Minibinder mutations against a nucleotidyl transferase domain

The chemical problem at this site is a mixed surface. Acidic side chains lie around a patch of aromatic and aliphatic ones, so a binder has to cover nonpolar groups while giving nearby carboxylates either a partner or access to water. The target is a polymerase nucleotidyl transferase domain-containing protein from a Syntrophomonadaceae bacterium, and the binder is a helical miniprotein of 77 residues. All structures and binding outcomes here are computed, and none is measured.

Target sequence: MAIEHVNTLSEKLLHRFDPVMVLLFGSYAKGNNHMDSGVDLCLVVEAETPEIRQQLEYEIEHFLYSEEDILPVDVIVYSKQEWSENIGDPASFATHILKDGVVLYERQ

Starting binder: MSPLLREGARVVEELDEDTDGDYDADDVRRRANEVIDRAMARNGPPSAATQAIRREDAFRYMLSLKRRYERRRRRRQ

Predicted structure:
């Protein structure tokens, strides 16, 4: 089942990248997946600067490329600061990602 | 899907189709600003600082979609 693969990916991401939060959103979060639909993941990470967040995003994307044999995976990455700046604003994309999504993991 | 997320996705899809993938991050940023400008026209303008945060967030989301379309093109090879 696609959801089992998503949970496995989340566990691998936790181990490799130690994110603050992992969310599933898009069509897979709604259970409305198609054969060529991508899995949409959102990660919140510790990153002191936007440049560090961009490098982590690159590394996460390349890790996920190796896991795409079964399902295509697409990712968006926020730093903790970037996430906090946007959450709660109804005109922010981050708010809607959280609202439409399923939290797979959240650090305490 | 939320209307805002749908509009952002629609805009990148159109940009990708219209250019056959020949567009860059600057193109995405210009379109992200347009998405936010339309949203602000409907809901009243916030402070300049809030506008900047929203524009950067829209750009981040829409740039991730550009990467999605780039990956799809590679897989079709």
């Amino acid at each position: 089942m696609a959801i089992e693969h998503v949970n496995t990916l989340s566990e691998k991401l936790l181990h490799r990248f130690d994110p603050v939060m992992v969310l599933l959103f898009g069509s897979y979060a709604k259970g409305n997946n198609h054969m060529d639909s991508g899995v949409d993941l959102c990660l919140v990470v510790e990153a002191e600067t936007p440049e560090i967040r961009q490098q982590l995003e690159y590394e996460i994307e390349h890790f996920l490329y190796s896991e795409e044999d079964i399902l295509p995976v697409d990712v968006i990455v926020y730093s903790k600061q970037e996430w906090s700046e946007n959450i709660g604003d109804p005109a922010s994309f981050a708010t809607h990602i959280l609202k439409d999504g399923v939290v797979l993991y959240e650090r305490q | 899907m939320s209307p805002l997320l749908r509009e952002g996705a629609r805009v990148v899809e159109e940009l990708d189709e219209d250019t056959d993938g020949d567009y860059d991050a600057d193109d995405v940023r210009r379109r992200a600003n347009e998405v936010i400008d339309r949203a602000m026209a409907r809901n009243g303008p916030p402070s300049a600082a809030t506008q900047a945060i929203r524009r950067e967030d829209a750009f981040r989301y829409m740039l991730s979609l550009k990467r999605r379309y780039e990956r799809r093109r590679r897989r079709r090879q």

In the starting model, the binder's third helix makes most of the contacts. Its D57 hydrogen-bonds to the target's Y78 and S92 and to the backbone of F93 and A94, while arginines along the helix pair with target carboxylates. The binder's N-terminal loop and first helix lie against the target's A91, F93 and H96. Each mutant is compared with the template, meaning the best design so far, which is initially this one.

R54A, in the third helix, ranks far worse than the template. The binder's R54 forms a salt bridge with the target's D89 and rests against A91, both in a loop. Alanine has neither the charge nor the reach for this, and the mutant cannot be placed on the target with confidence. The arginine probably helps to anchor the helix to that loop.

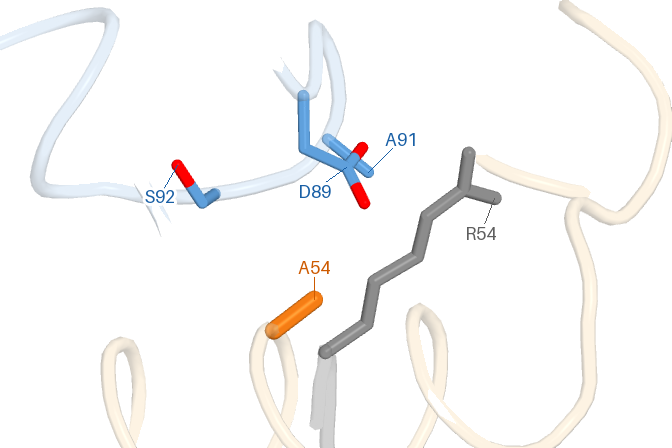
R54A beside target D89, A91 and S92, with the old side chain in gray, the new one in orange and target residues in blue. The close-ups each come from a single predicted structure, whose polar contacts are dashed; a bond that most other predictions lack is treated as absent in the text.

R60Q, further along the same helix, also ranks far worse. The binder's R60 lies across the target's I76, Y78 and E82 and pairs its charge with E82, although it sits close to the target's positive R53. Glutamine is shorter and neutral, and with it no reliable binding arrangement emerges. A long, positive side chain seems to be worth more here than relief from the neighboring like charge.

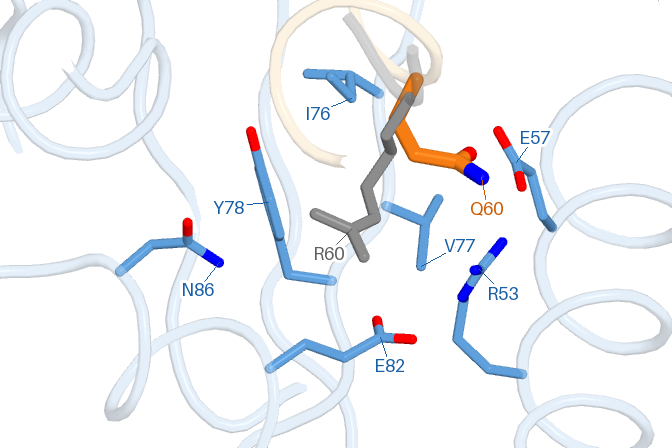
R60Q with target R53, I76, Y78 and E82.

With M1L, at the binder's N-terminus, the design ranks worse. Methionine only grazes the target's K30 and D100, and leucine is just as marginal, also brushing G26. Elsewhere, the binder's R67 gains packing against the target's E61. These small changes do not explain the decline.

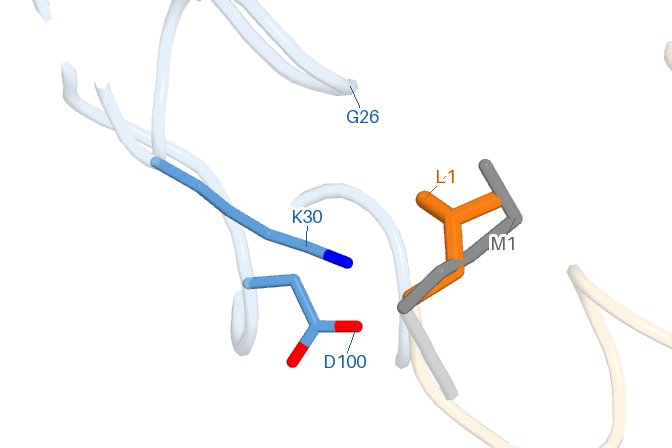
M1L near target G26, K30 and D100.

S2Y, in the N-terminal loop, gives a mutant that ranks far worse. The binder's S2 sits against the target's H96 and hydrogen-bonds to both H96 and D100, with its backbone also bonding to D100. The tyrosine mutant has no trustworthy pose to inspect. A bulky, rigid ring may be hard to fit where a small hydroxyl side chain lies so close to the target.

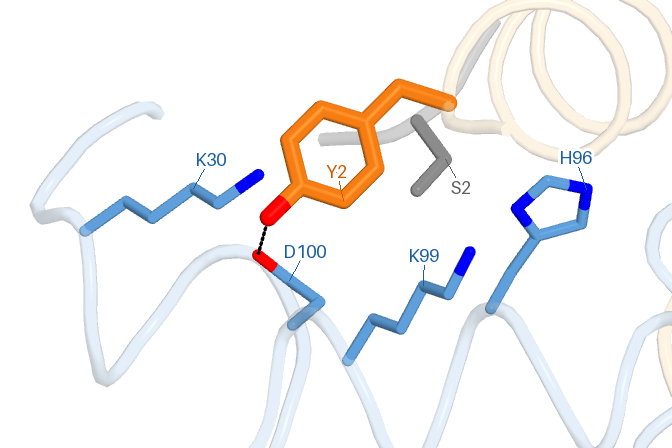
S2Y with target K30, H96, K99 and D100.

S2R ranks worse as well. Arginine keeps the contact with the target's H96 and the backbone bond to D100, but serine's side-chain hydrogen bonds disappear and no salt bridge replaces them. The binder's L4 also comes away from the target's A91. In this arrangement serine seems to fit best, with flexible arginine perhaps easier to accommodate than tyrosine.

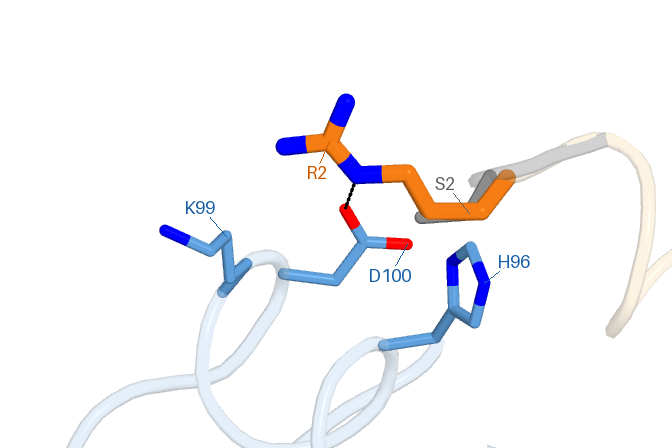
S2R beside target H96, K99 and D100.

T50R, in the third helix, ranks far better and becomes the template. Threonine hardly reaches the target's D89, whereas arginine forms a salt bridge with it and hydrogen-bonds to the backbone of the target's E85. A long cation suits this acidic edge, which plausibly accounts for the gain. Other contacts shift too: the binder's E56 pairs with the target's R53, and the binder's M1 settles on the target's F93 and H96. Meanwhile, the binder's S2 gives up its H96 contacts and its backbone bond to D100.

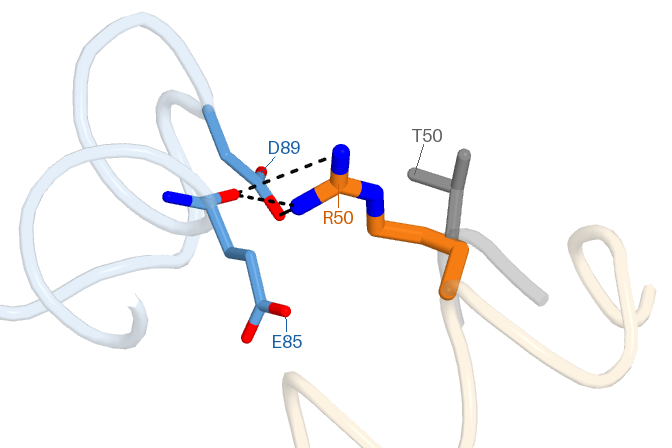
T50R with target E85 and D89.

Y61G, in the third helix of this new template, ranks worse. The binder's Y61 lies against the target's F93, and glycine leaves almost nothing to meet that ring. The binder's M1 loses its hold on the target's F93 and H96, and the binder's D57 loses its hydrogen bond to S92, although L5 and R67 pick up some packing. Lost nonpolar contact is a likely cause, and glycine's low helix propensity may add to it.

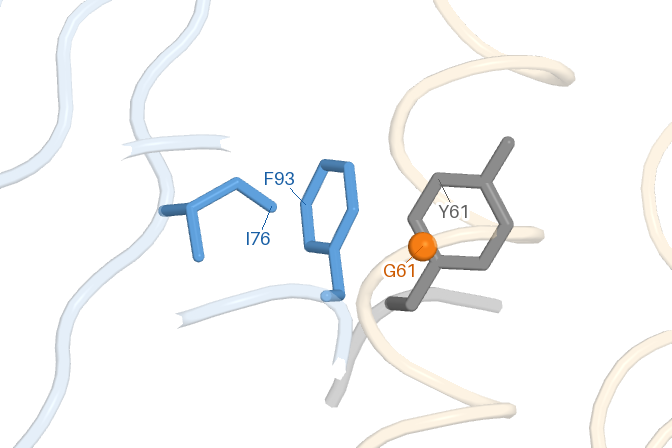
Y61G with target I76 and F93.

For I53H, also in the third helix, the ranking is far worse. Histidine rests on the target's E85 just as isoleucine does, so the local contact does not explain the size of the drop. Further away, the binder's E56 loses its salt bridge to the target's R53, and M1 leaves the target's F93 and H96 while the binder's S2 and L4 move in. The polar ring may alter how the helix sits, but that is a tentative reading.

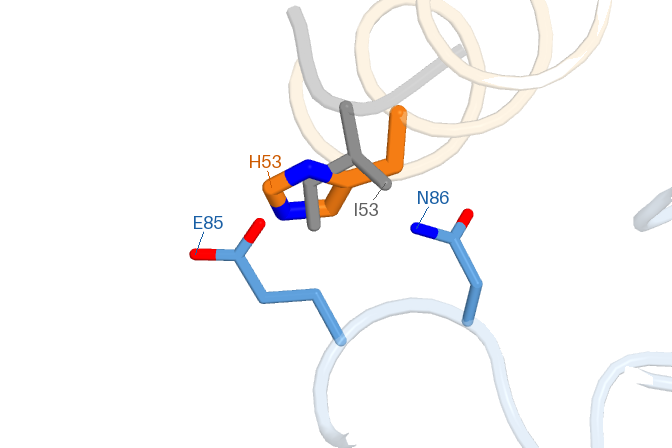
I53H beside target E85 and N86.

R60K ranks better and is carried forward alongside T50R. Lysine keeps arginine's contacts with the target's I76 and Y78 and its hydrogen bond to the V77 backbone, and it remains near the target's R53. It gives up the E82 salt bridge and adds packing against F93. Taken with R60Q, this suggests that a long, positive side chain matters more than that particular ion pair, and that lysine's slimmer end fits the nonpolar patch better.

The surrounding contacts adjust. The binder's S2 and L4 now meet the target's A91, and its I53 reaches the target's E82. The binder's M1 leaves F93, its R54 leaves A91, and its R50 loses the salt bridge to D89, so that bridge is not a fixed feature of the better designs.

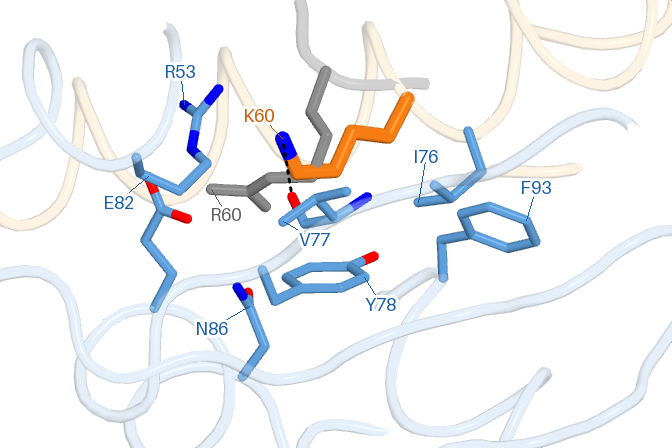
R60K with target R53, I76, V77, Y78, E82 and F93.

L4K, in the first helix, ranks worse than the double mutant. Leucine covers the target's A91, while lysine only skims P90. The helix shifts, bringing the binder's V11 and V12 onto A91 and moving its L5 from F93 to P90, and the binder's M1 and S2 lose their packing. A charged tip is probably a poor match for this small nonpolar spot.

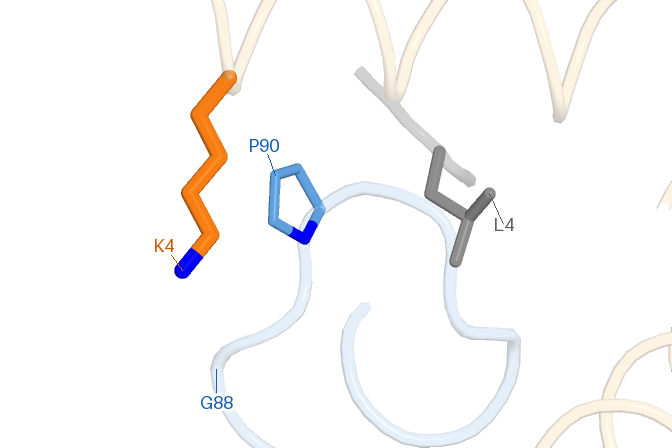
L4K near target G88 and P90, with the old binder laid onto the new pose.

At the neighboring position, L5V ranks worse. The binder's L5 reaches the target's S92 and F93, but the shorter valine meets A91 instead, and the binder's M1 slips off H96. Valine appears to lack the reach for F93, and its branching next to the backbone is also less favorable in a helix.

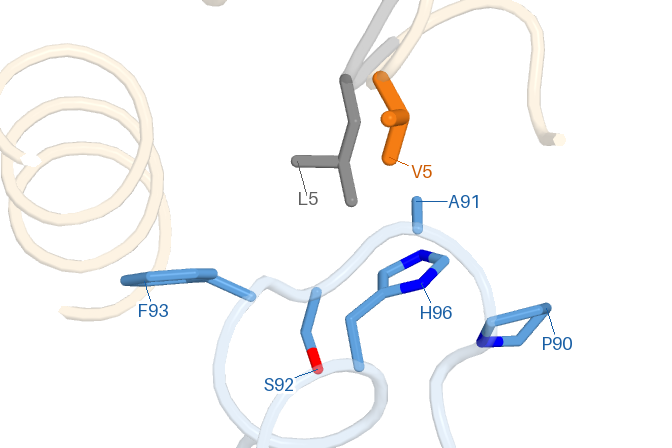
L5V with target A91, S92, F93 and H96.

L5F likewise ranks worse. Phenylalanine keeps the contacts with the target's S92 and F93 and extends to A91 and H96. However, the binder's M1 loses H96, its L4 loses A91 and its I53 loses E82. The larger ring seems to gain surface at its neighbors' expense. With valine also falling behind, leucine looks like the best-fitting size and shape of those tried.

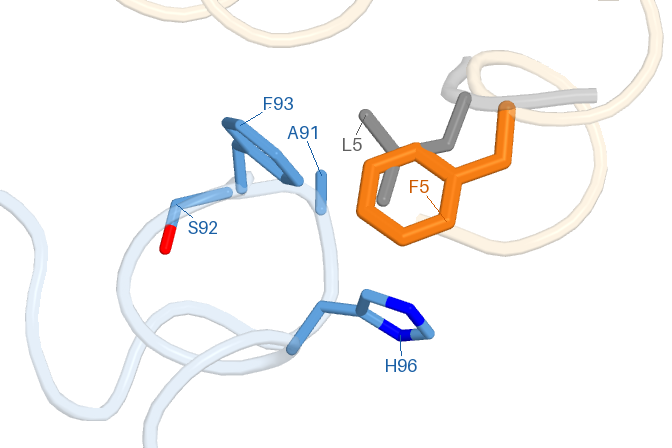
L5F with target A91, S92, F93 and H96.

R75M, near the C-terminal end of the third helix, ranks about the same, so the template stays. Arginine hydrogen-bonds to the backbone of the target's M35 and lies against S37. Methionine trades these for packing on the target's D36. The charge and hydrogen bond apparently add little at this edge of the interface.

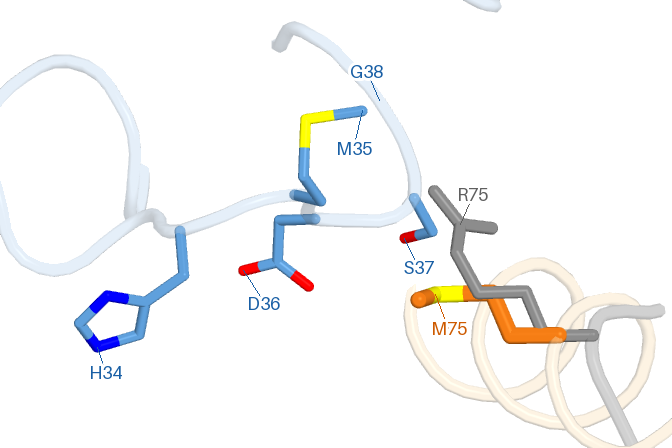
R75M beside target M35, D36 and S37.

L4I produces a design that ranks worse. Isoleucine is as nonpolar as leucine, yet it loses the target's A91 and finds no lasting contact. The binder's S2 gains a hydrogen bond to the A91 backbone, while the binder's I53 and E56 lose packing on the target's E82 and R53, respectively. Together with L4K, this suggests that the position needs leucine's shape as well as its nonpolar character.

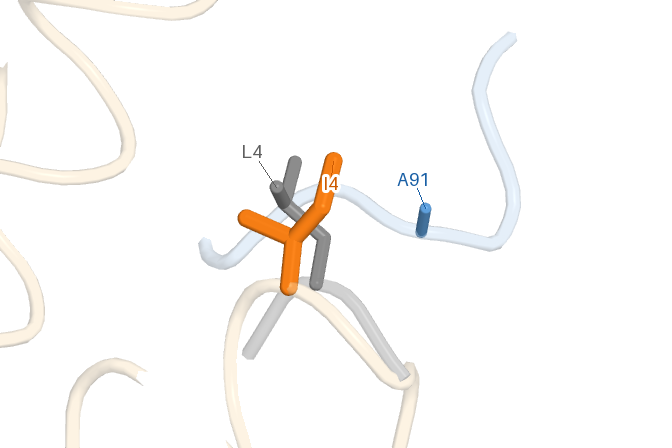
L4I near target A91.

S2Q leaves the ranking essentially unchanged and is not kept. In this template, the binder's S2 lies against the target's A91, no longer bonding to H96 and D100. Glutamine keeps that contact and adds P90, while the binder's M1 loses H96. The tolerance may reflect this new setting, though tyrosine and arginine are tested only on the starting design, so setting and side chain cannot be separated.

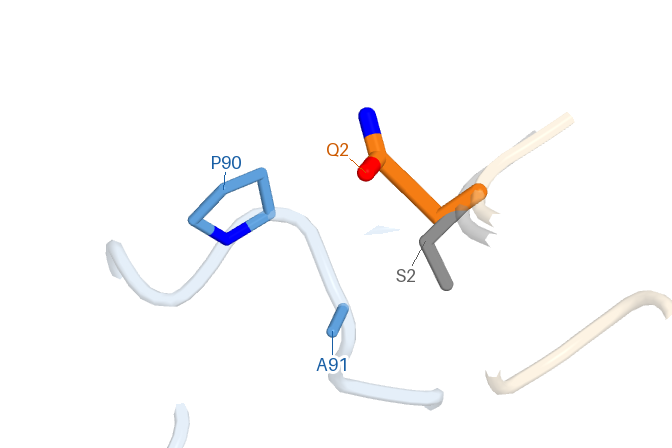
S2Q with target P90 and A91.

Y61F ranks level with the template, which is retained. Phenylalanine meets the target's F93 as tyrosine does, and the only contact lost is between the binder's I53 and the target's E82. Set against Y61G, this implies that the ring is useful and the hydroxyl dispensable.

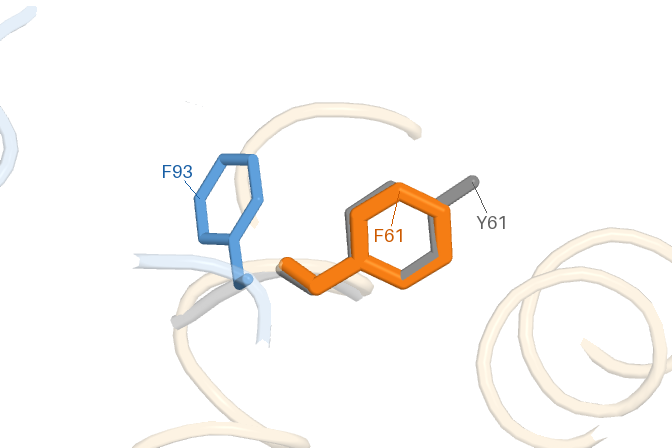
Y61F beside target F93.

With R75K, the ranking hardly moves and the template stands. Lysine hydrogen-bonds to the backbone of the target's H34, replacing arginine's contacts with M35 and S37. This loop offers alternative backbone partners, and the choice between them seems to matter little.

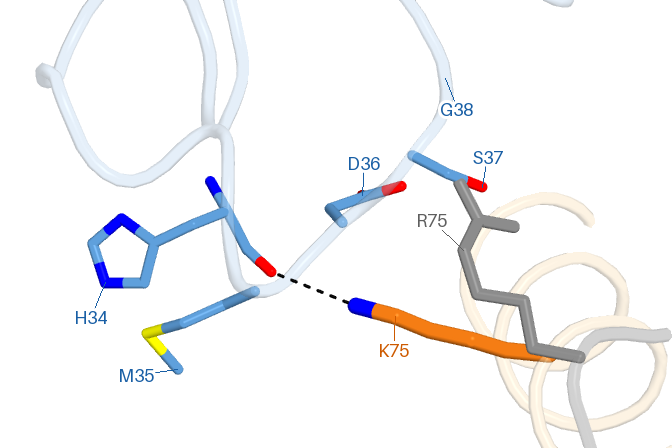
R75K with target H34, M35 and S37.

R75A also ranks about even and is not adopted. Alanine loses the bond to the target's M35 backbone and makes only faint contact with S37. Since methionine, lysine and alanine all serve about as well as arginine, this side chain probably contributes little to predicted binding.

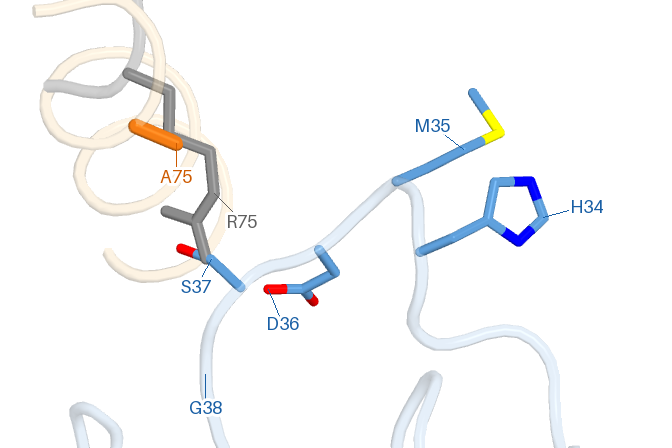
R75A with target M35 and S37.

The best design overall carries T50R and R60K. It ranks far better than the start, and its interface is predicted with confidence.

Final binder: MSPLLREGARVVEELDEDTDGDYDADDVRRRANEVIDRAMARNGPPSAARQAIRREDAFKYMLSLKRRYERRRRRRQ

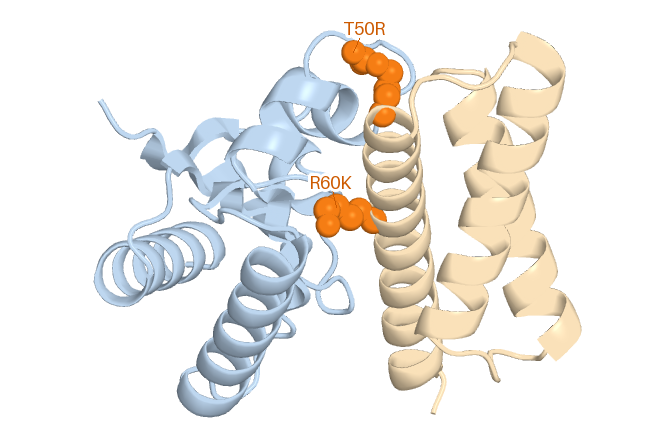
The whole final complex, with the target in pale blue, the binder in pale orange and the side chains that differ from the start as orange spheres.

For this target, the predictions favor a helix that covers the patch around the target's I76, Y78 and F93 and offers positive side chains to its acidic surroundings. Binder position 54 does well with arginine reaching the target's D89. Position 60 favors lysine over arginine, and both far above glutamine. Arginine is strongly favored over threonine at position 50, although it has no steady target contact in the final model. That model also uses the binder's D57 to bond to the target's Y78 and the F93 and A94 backbone. Salt bridges join binder E56 to target R53, binder R67 to target E61, and binder R71 to target D40 and D74. These binder residues are never mutated, so their importance rests on the modelled contacts alone.

The nonpolar positions favor particular shapes: leucine at binder position 4 against the target's A91, leucine at 5 and either tyrosine or phenylalanine at 61 against the target's F93, and isoleucine over histidine at 53. Position 75 is permissive, and position 2 accepts glutamine in the final arrangement. The predictions argue against removing the charge at 54 or 60, putting glycine at 61, or replacing the first-helix leucines with charged, beta-branched or bulkier residues like those tried. On the starting design, they also disfavor leucine at position 1 and tyrosine or arginine at position 2.